Designing an antibody Fv against a DUF2249 protein

The target is a bacterial DUF2249 domain-containing protein: MSDTEQVLDVRNEPPFRRHELIFRTYQALQPGEGFLLVNDHDPKPLYYQFSAEHAGEFTWDYVETGPDVWRVRIGRTAP

The starting Fv, numbered sequentially along each chain, is: VH: EVQLQQSGAELVRPGASVKLSCTASGFIGTSSFMHWVKQRPEQGLEWIGRIFFLFGDTRYAPKFQDKATITADTSSNTAYLQLSSLTSEDTAVYYCTRYGLINNKLEFYWGQGTTLTVSS VL: DIQMTQTTSSLSASLGDRVTISCRASQDIKNYFNWYQQKPDGTVKLLIYYTSVLNSGVPSRFSGSGSGTDYSLTISNLEQEDIATYFCQQLKNYPRTFGGGTKVEIK

Computed backbone of the complex, before any changes:
Amino acid sequence: MSDTEQVLDVRNEPPFRRHELIFRTYQALQPGEGFLLVNDHDPKPLYYQFSAEHAGEFTWDYVETGPDVWRVRIGRTAP
Amino acid sequence: EVQLQQSGAELVRPGASVKLSCTASGFIGTSSFMHWVKQRPEQGLEWIGRIFFLFGDTRYAPKFQDKATITADTSSNTAYLQLSSLTSEDTAVYYCTRYGLINNKLEFYWGQGTTLTVSS
Amino acid sequence: DIQMTQTTSSLSASLGDRVTISCRASQDIKNYFNWYQQKPDGTVKLLIYYTSVLNSGVPSRFSGSGSGTDYSLTISNLEQEDIATYFCQQLKNYPRTFGGGTKVEIK
């Protein structure tokens, strides 16, 4: 039995709530855990924010790169 | 446009405590971080710590763990830096700096600095 | 802590010169690296984040490059308003640390 990957689809959220939901989901992760972000545009600016605050502590893997749907696996590194 | 307004200059005696403030004028949301930086002419810039407005969690440089306390009031978009047991080594200019995502773009802001003088 | 070294504390250049400011980290910081400008009046601005990304509103004559432990800021055409002290910062590890600064003056 494999674990079900958590999916956070923010496409139906107003833009101002998307970042709050993403950070709340990230905050709840244990080391080694992650979630799949589903977005309607490239979240590269969010990557730069994670890089500024969480360098060495997070993972970021593009799974699908648009043009209509963007999927990024975001996680916390294992120690 | 967002500006960070810092509290005015402080002149205090050794052993006292002081609380500096930094208020954002404009919307930058709660998914943002406020950092504090110390500057002395001969020591350059030193990172003190930061707070994330959304959760209120903090991180400190080890040098400042027993010196500094960072808090925030999200309703007023204000962060505070409290410095305790002041010595002459705490005489410096203190900057707040905040950044967050606005319109899918990372935006950076710096306060004007607050001069703290610790003198007997 | 990761130590950031700007070996040049002060440099003089003529208007129109190409100026390069160097910064070295004590270990690989994987491009988690920023450049800041502090004007003589104390005003601080972010110029470059993540090694080479130009912050909004910063003139295109500024550019950043580097990898591993060696990073640089280039001003392609020095202007009077560029008189300032330039600080590097690593963001790879906590605590974040700054270089000692490089003051740029006009000859």

All structures and binding effects described here are predicted by computation, and none has been measured in a laboratory.

What happens with H:F33L/H:L54A, where H: marks the binder's heavy chain, L: its light chain, and target residues have no prefix? H:F33 rests against Q49 and E53, and H:L54 against E20 and R24. Predicted binding is about the same, so the starting design remains the parent, the design on which the next mutant is built. The leucine still reaches E53, but the alanine makes no lasting contact, and H:H35 and H:R50 lose their bonds to E53. New contacts from H:F52 to Q27 and H54 may compensate.

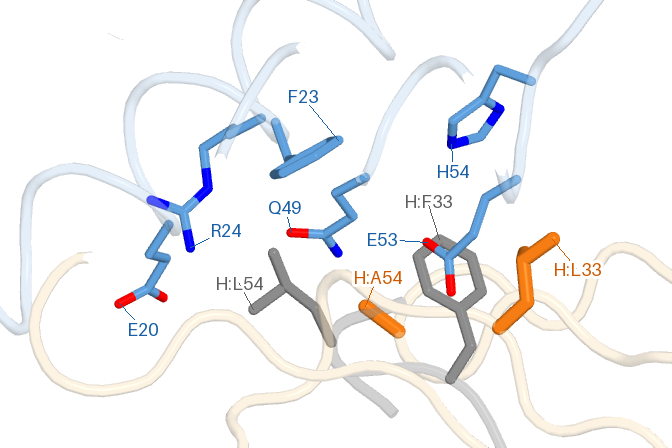
H:F33L/H:L54A near E20, R24, Q49 and E53, with old side chains in gray, new ones in orange and target residues in blue. Throughout, dashed lines are the polar contacts of just the one model drawn; the text follows the consensus of the predictions, so the two can differ.

How does H:L54I fare, exchanging the leucine beside E20 and R24 for its isomer? The modelled interface deteriorates. Isoleucine touches the same residues, but H:S31 loses contact with F23. Branching closer to the backbone may fit less well against this target helix.

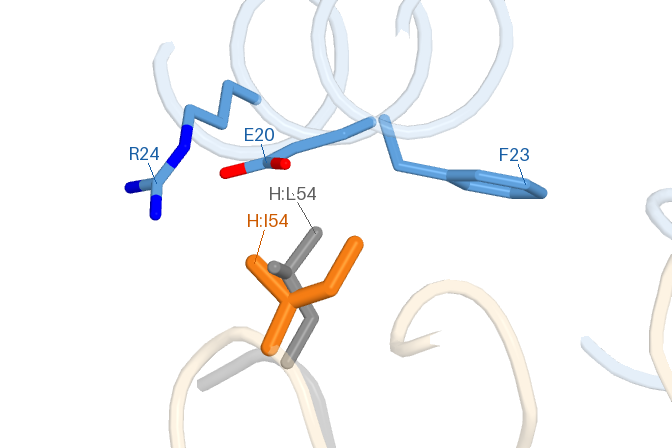
H:L54I beside E20, F23 and R24.

What does H:F52Y do, adding a hydroxyl to a ring that lies against F23? This mutant is predicted to bind more weakly. Tyrosine still meets F23, so the contacts do not explain the result. The hydroxyl may be partly buried without a bonding partner.

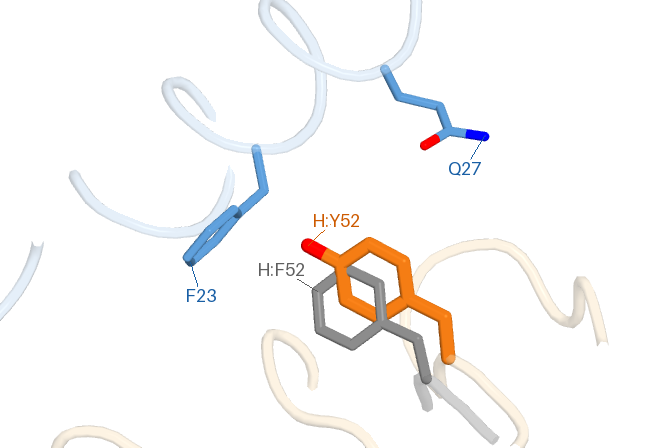
H:F52Y with F23 and Q27.

What follows from H:F33Y/H:N104D? In the parent, H:F33 touches Q49 and E53, while H:N104 hydrogen-bonds to H41. The modelled interaction gets stronger, and this mutant becomes the parent. Tyrosine keeps the ring's contacts and adds a hydrogen bond to H54, while aspartate keeps the bond to H41 and also nestles against it. Histidine can pair well with a hydroxyl or a carboxylate, so either swap could be responsible.

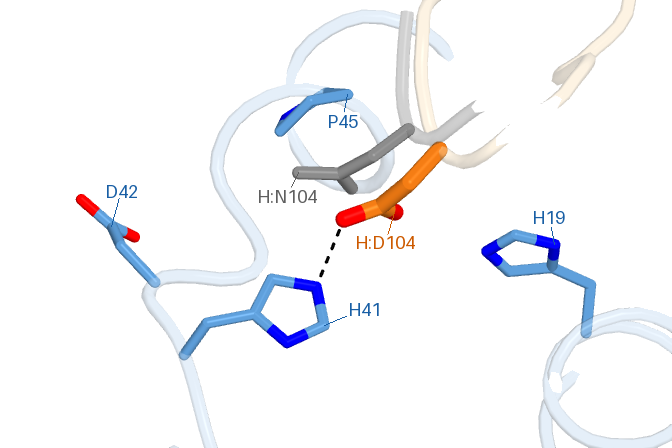
H:N104D with H19, H41, D42 and P45.

How does the target respond to H:L54I/H:L101G? H:L54 meets E20 and R24, and H:L101, in the third heavy-chain loop, sits among H19, P45, L46 and Q49. Predicted binding is weaker. Isoleucine keeps its neighbours, but glycine only grazes H19 and Q49, and both H:S31 and H:Y33 let go of Q49. Emptying this partly nonpolar niche is probably costly, although H:L54I was already unfavorable alone.

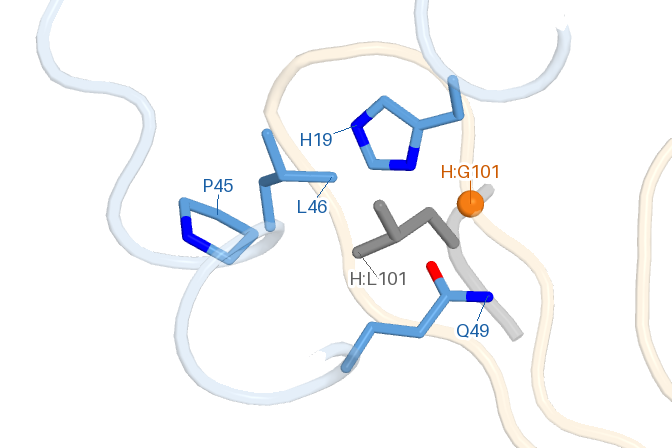
H:L101G among H19, P45, L46 and Q49.

What about H:L54N/H:L106Y, which replaces the leucine on E20 and R24 and the leucine on Y48 and Q49? The modelled interface deteriorates sharply. Asparagine trades its packing for a hydrogen bond to E20, and tyrosine touches Q49 but not Y48. H:S31 and H:Y33 again lose Q49. An exposed hydrogen bond may be poor payment for the lost packing, though the effects of the swaps cannot be separated.

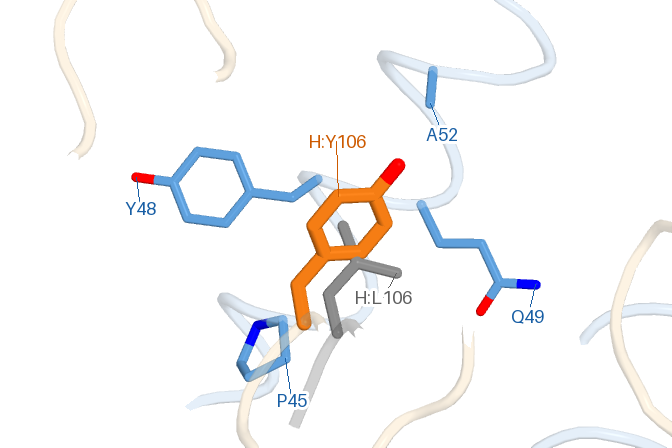
H:L106Y near P45, Y48, Q49 and A52.

What comes of exchanging positive charges for rings in H:R59Y/H:K105F? H:R59 forms a salt bridge with E57, whereas H:K105 only brushes P45. The mutant is predicted to bind far more weakly. Neither ring finds a stable partner, and the hydrogen bonds from H:Y33 to H54 and from H:H35 to E53 disappear. Losing the charge pair with E57 is a likely contributor.

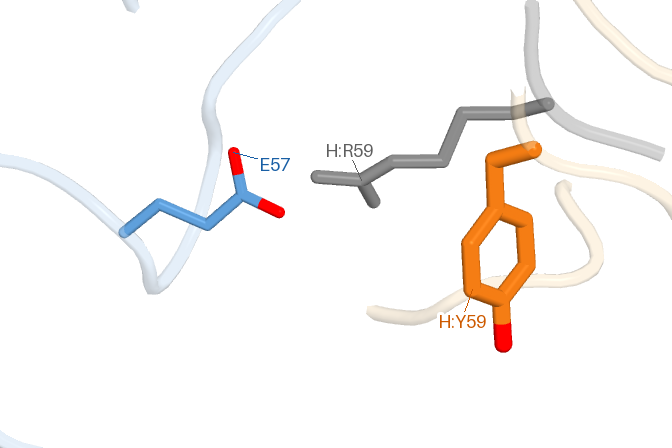
H:R59Y with E57.

Where does H:L54I/L:Y94V lead? H:L54 lies against E20 and R24, and L:Y94 hydrogen-bonds to the backbone of E53. The pair is expected to hurt. Isoleucine now touches only E20, and valine, short and without a hydroxyl, makes no lasting contact. L:R96 gains a salt bridge with E53, apparently too little to compensate. Since H:L54I is unfavorable alone, the valine's share is uncertain.

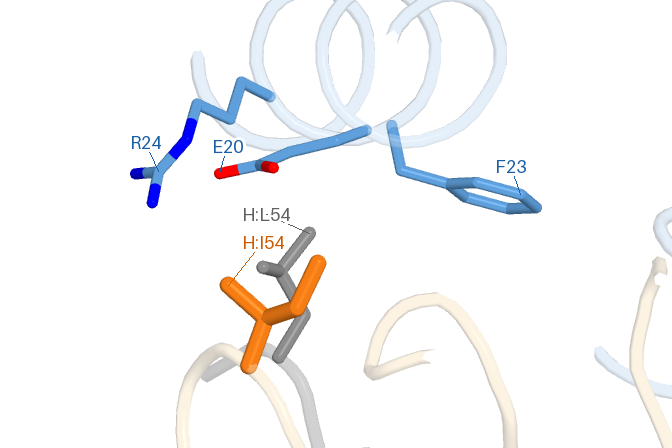
H:L54I next to E20, F23 and R24.

What is the effect of H:M34S/H:L101I? H:M34 has no regular contact with the target, while H:L101 occupies the niche formed by H19, P45, L46 and Q49. Predicted binding is much stronger, and both swaps pass into the parent. Serine also stays clear of the target and isoleucine touches the same residues as leucine, so the contacts leave the gain unexplained. Isoleucine may fill the niche more snugly, or serine may alter how the first heavy-chain loop sits.

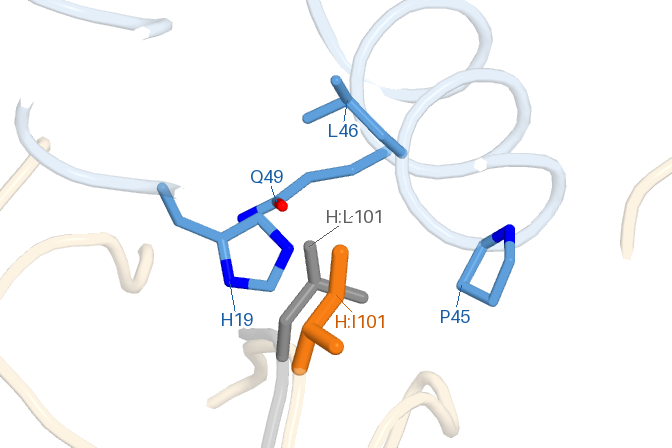
H:L101I among H19, P45, L46 and Q49.

Does L:Y50M change anything? The tyrosine lies against Y47, Y48 and S51 and hydrogen-bonds to Y47. The modelled interaction is about as strong as before, and the parent stays. Methionine gives up Y47 but still covers Y48 and S51, which suggests that covering this surface matters more than the hydrogen bond.

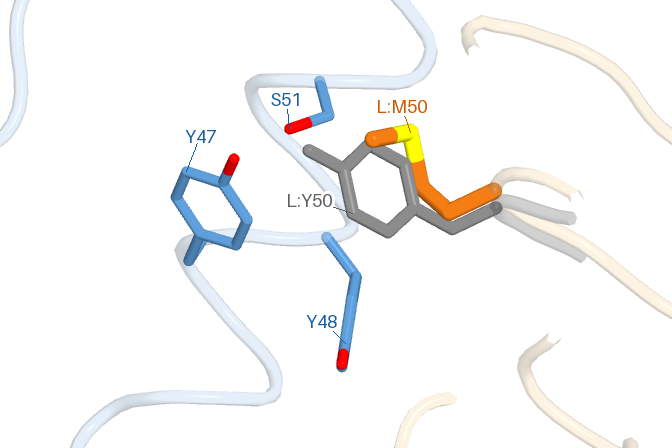
L:Y50M beside Y47, Y48 and S51.

What happens when H:Y33S/H:F55N puts small polar groups in place of rings? H:Y33 touches Q49 and E53 and bonds to H54, while H:F55 spans F23, R24 and Q27. The modelled interaction gets weaker. Serine hydrogen-bonds to E53 and asparagine to Q27, but the rings' other contacts vanish, as does the bond from H:H35 to E53. The new bonds probably cannot replace broad aromatic packing.

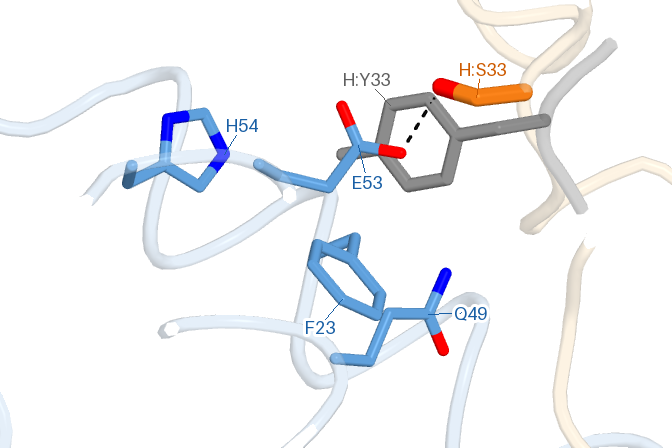
H:Y33S with F23, Q49, E53 and H54.

And H:Y99N, which also trades a ring for a small polar group? H:Y99 presses against Q49, A52 and E53 and hydrogen-bonds to E53. The modelled interface improves, making this the new parent. Asparagine bonds to both Q49 and E53, H:Y33 reaches F23, and L:R96 bonds to the backbone of E53, although H:R50 loses its salt bridge there. A compact amide, able to donate and accept hydrogen bonds, seems to suit this polar spot and may let its neighbours settle.

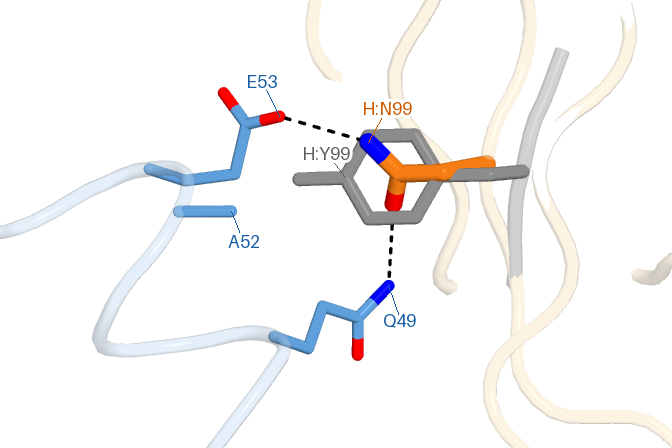
H:Y99N with Q49, A52 and E53.

What does H:Y33G do, removing the side chain that now touches F23, Q49 and E53 and bonds to H54? Predicted binding is far weaker. Glycine offers only a backbone hydrogen bond to E53. Nearby, H:S31 loses its bond to Q49, H:L54 leaves E20 and H:F55 leaves F23. The ring appears to support the surrounding interface, and glycine's flexibility may add to the cost.

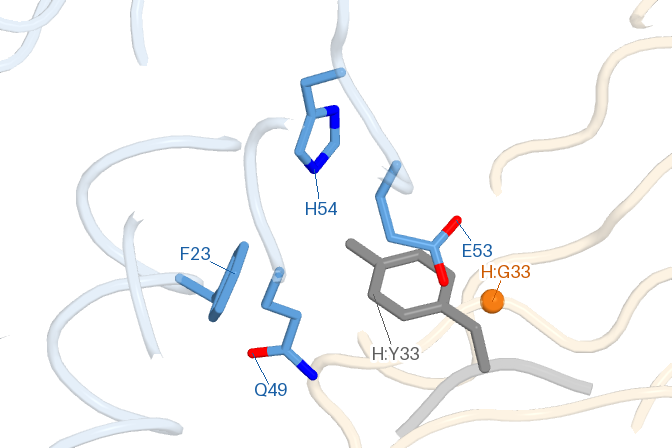
H:Y33G near F23, Q49, E53 and H54.

How does H:L106F/L:Y50F compare with the parent? H:L106 rests on Y48 and Q49, and L:Y50 covers Y47, Y48 and S51, with a hydrogen bond to Y47. Predicted binding is essentially unchanged, and neither swap is kept. Each phenylalanine preserves the earlier packing, and only the hydrogen bond goes, again suggesting that it contributes little.

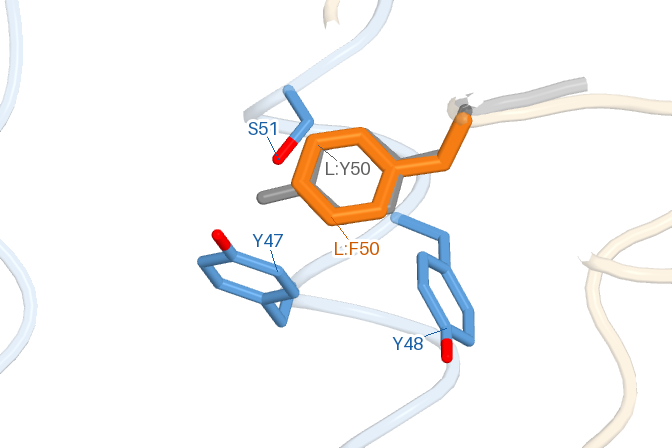
L:Y50F beside Y47, Y48 and S51.

What results from H:Y33N/H:D104Y? H:Y33 contacts F23, Q49, E53 and H54, and H:D104 hydrogen-bonds to H41. This mutant is predicted to bind more weakly. Asparagine touches only E53, and the new tyrosine leans on H41 without bonding to it. H:N99 loses its bond to Q49, though H:R50 regains its salt bridge with E53. Losing bulk at H:33 is a plausible cause, but the other swap may contribute.

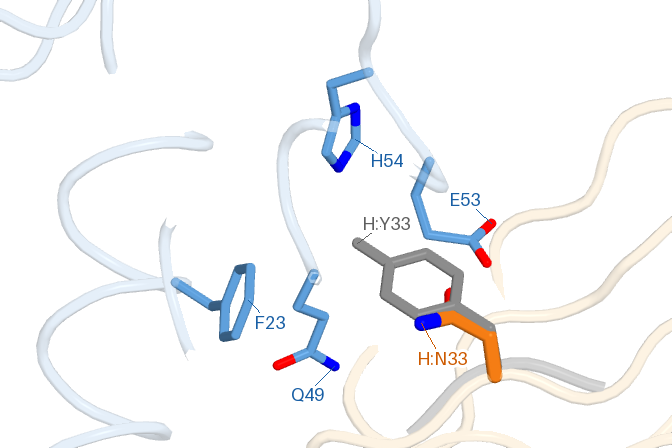
H:Y33N with F23, Q49, E53 and H54.

The best design overall carries H:F33Y/H:M34S/H:Y99N/H:L101I/H:N104D. It is predicted to bind far more tightly than the start, and its interface is modelled with confidence. Its sequence is: VH: EVQLQQSGAELVRPGASVKLSCTASGFIGTSSYSHWVKQRPEQGLEWIGRIFFLFGDTRYAPKFQDKATITADTSSNTAYLQLSSLTSEDTAVYYCTRNGIINDKLEFYWGQGTTLTVSS VL: DIQMTQTTSSLSASLGDRVTISCRASQDIKNYFNWYQQKPDGTVKLLIYYTSVLNSGVPSRFSGSGSGTDYSLTISNLEQEDIATYFCQQLKNYPRTFGGGTKVEIK

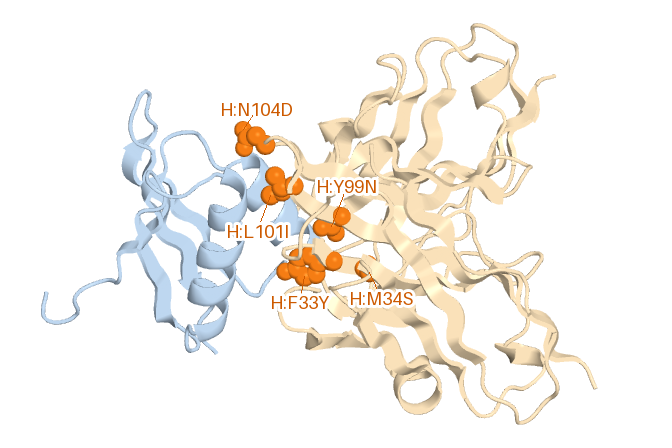
The final complex, with the target in pale blue, the binder in pale orange and the side chains that differ from the start as orange spheres.

Against this target, the predictions favor close packing on the helices around F23 and Q49, combined with well-placed polar groups. At the centre, they favor tyrosine at H:33, reaching F23, Q49, E53 and H54, and a small amide at H:99 that bonds to Q49 and E53. They also favor isoleucine at H:101 beside P45 and L46, and aspartate at H:104 facing H41, although these were tested only together with serine at H:34 and tyrosine at H:33, respectively.

Around that centre, the models support keeping phenylalanine at H:52 and, on the less direct evidence of paired swaps, phenylalanine at H:55, arginine at H:59 opposite E57 and perhaps tyrosine at L:94. The surface around Y48 is more tolerant, accepting methionine or phenylalanine at L:50 and phenylalanine at H:106. The predictions argue against small residues at H:33, a hydroxyl at H:52 and isoleucine at H:54, and against combinations that empty H:101, remove the charge at H:59 or give up the packing of H:106 against Y48.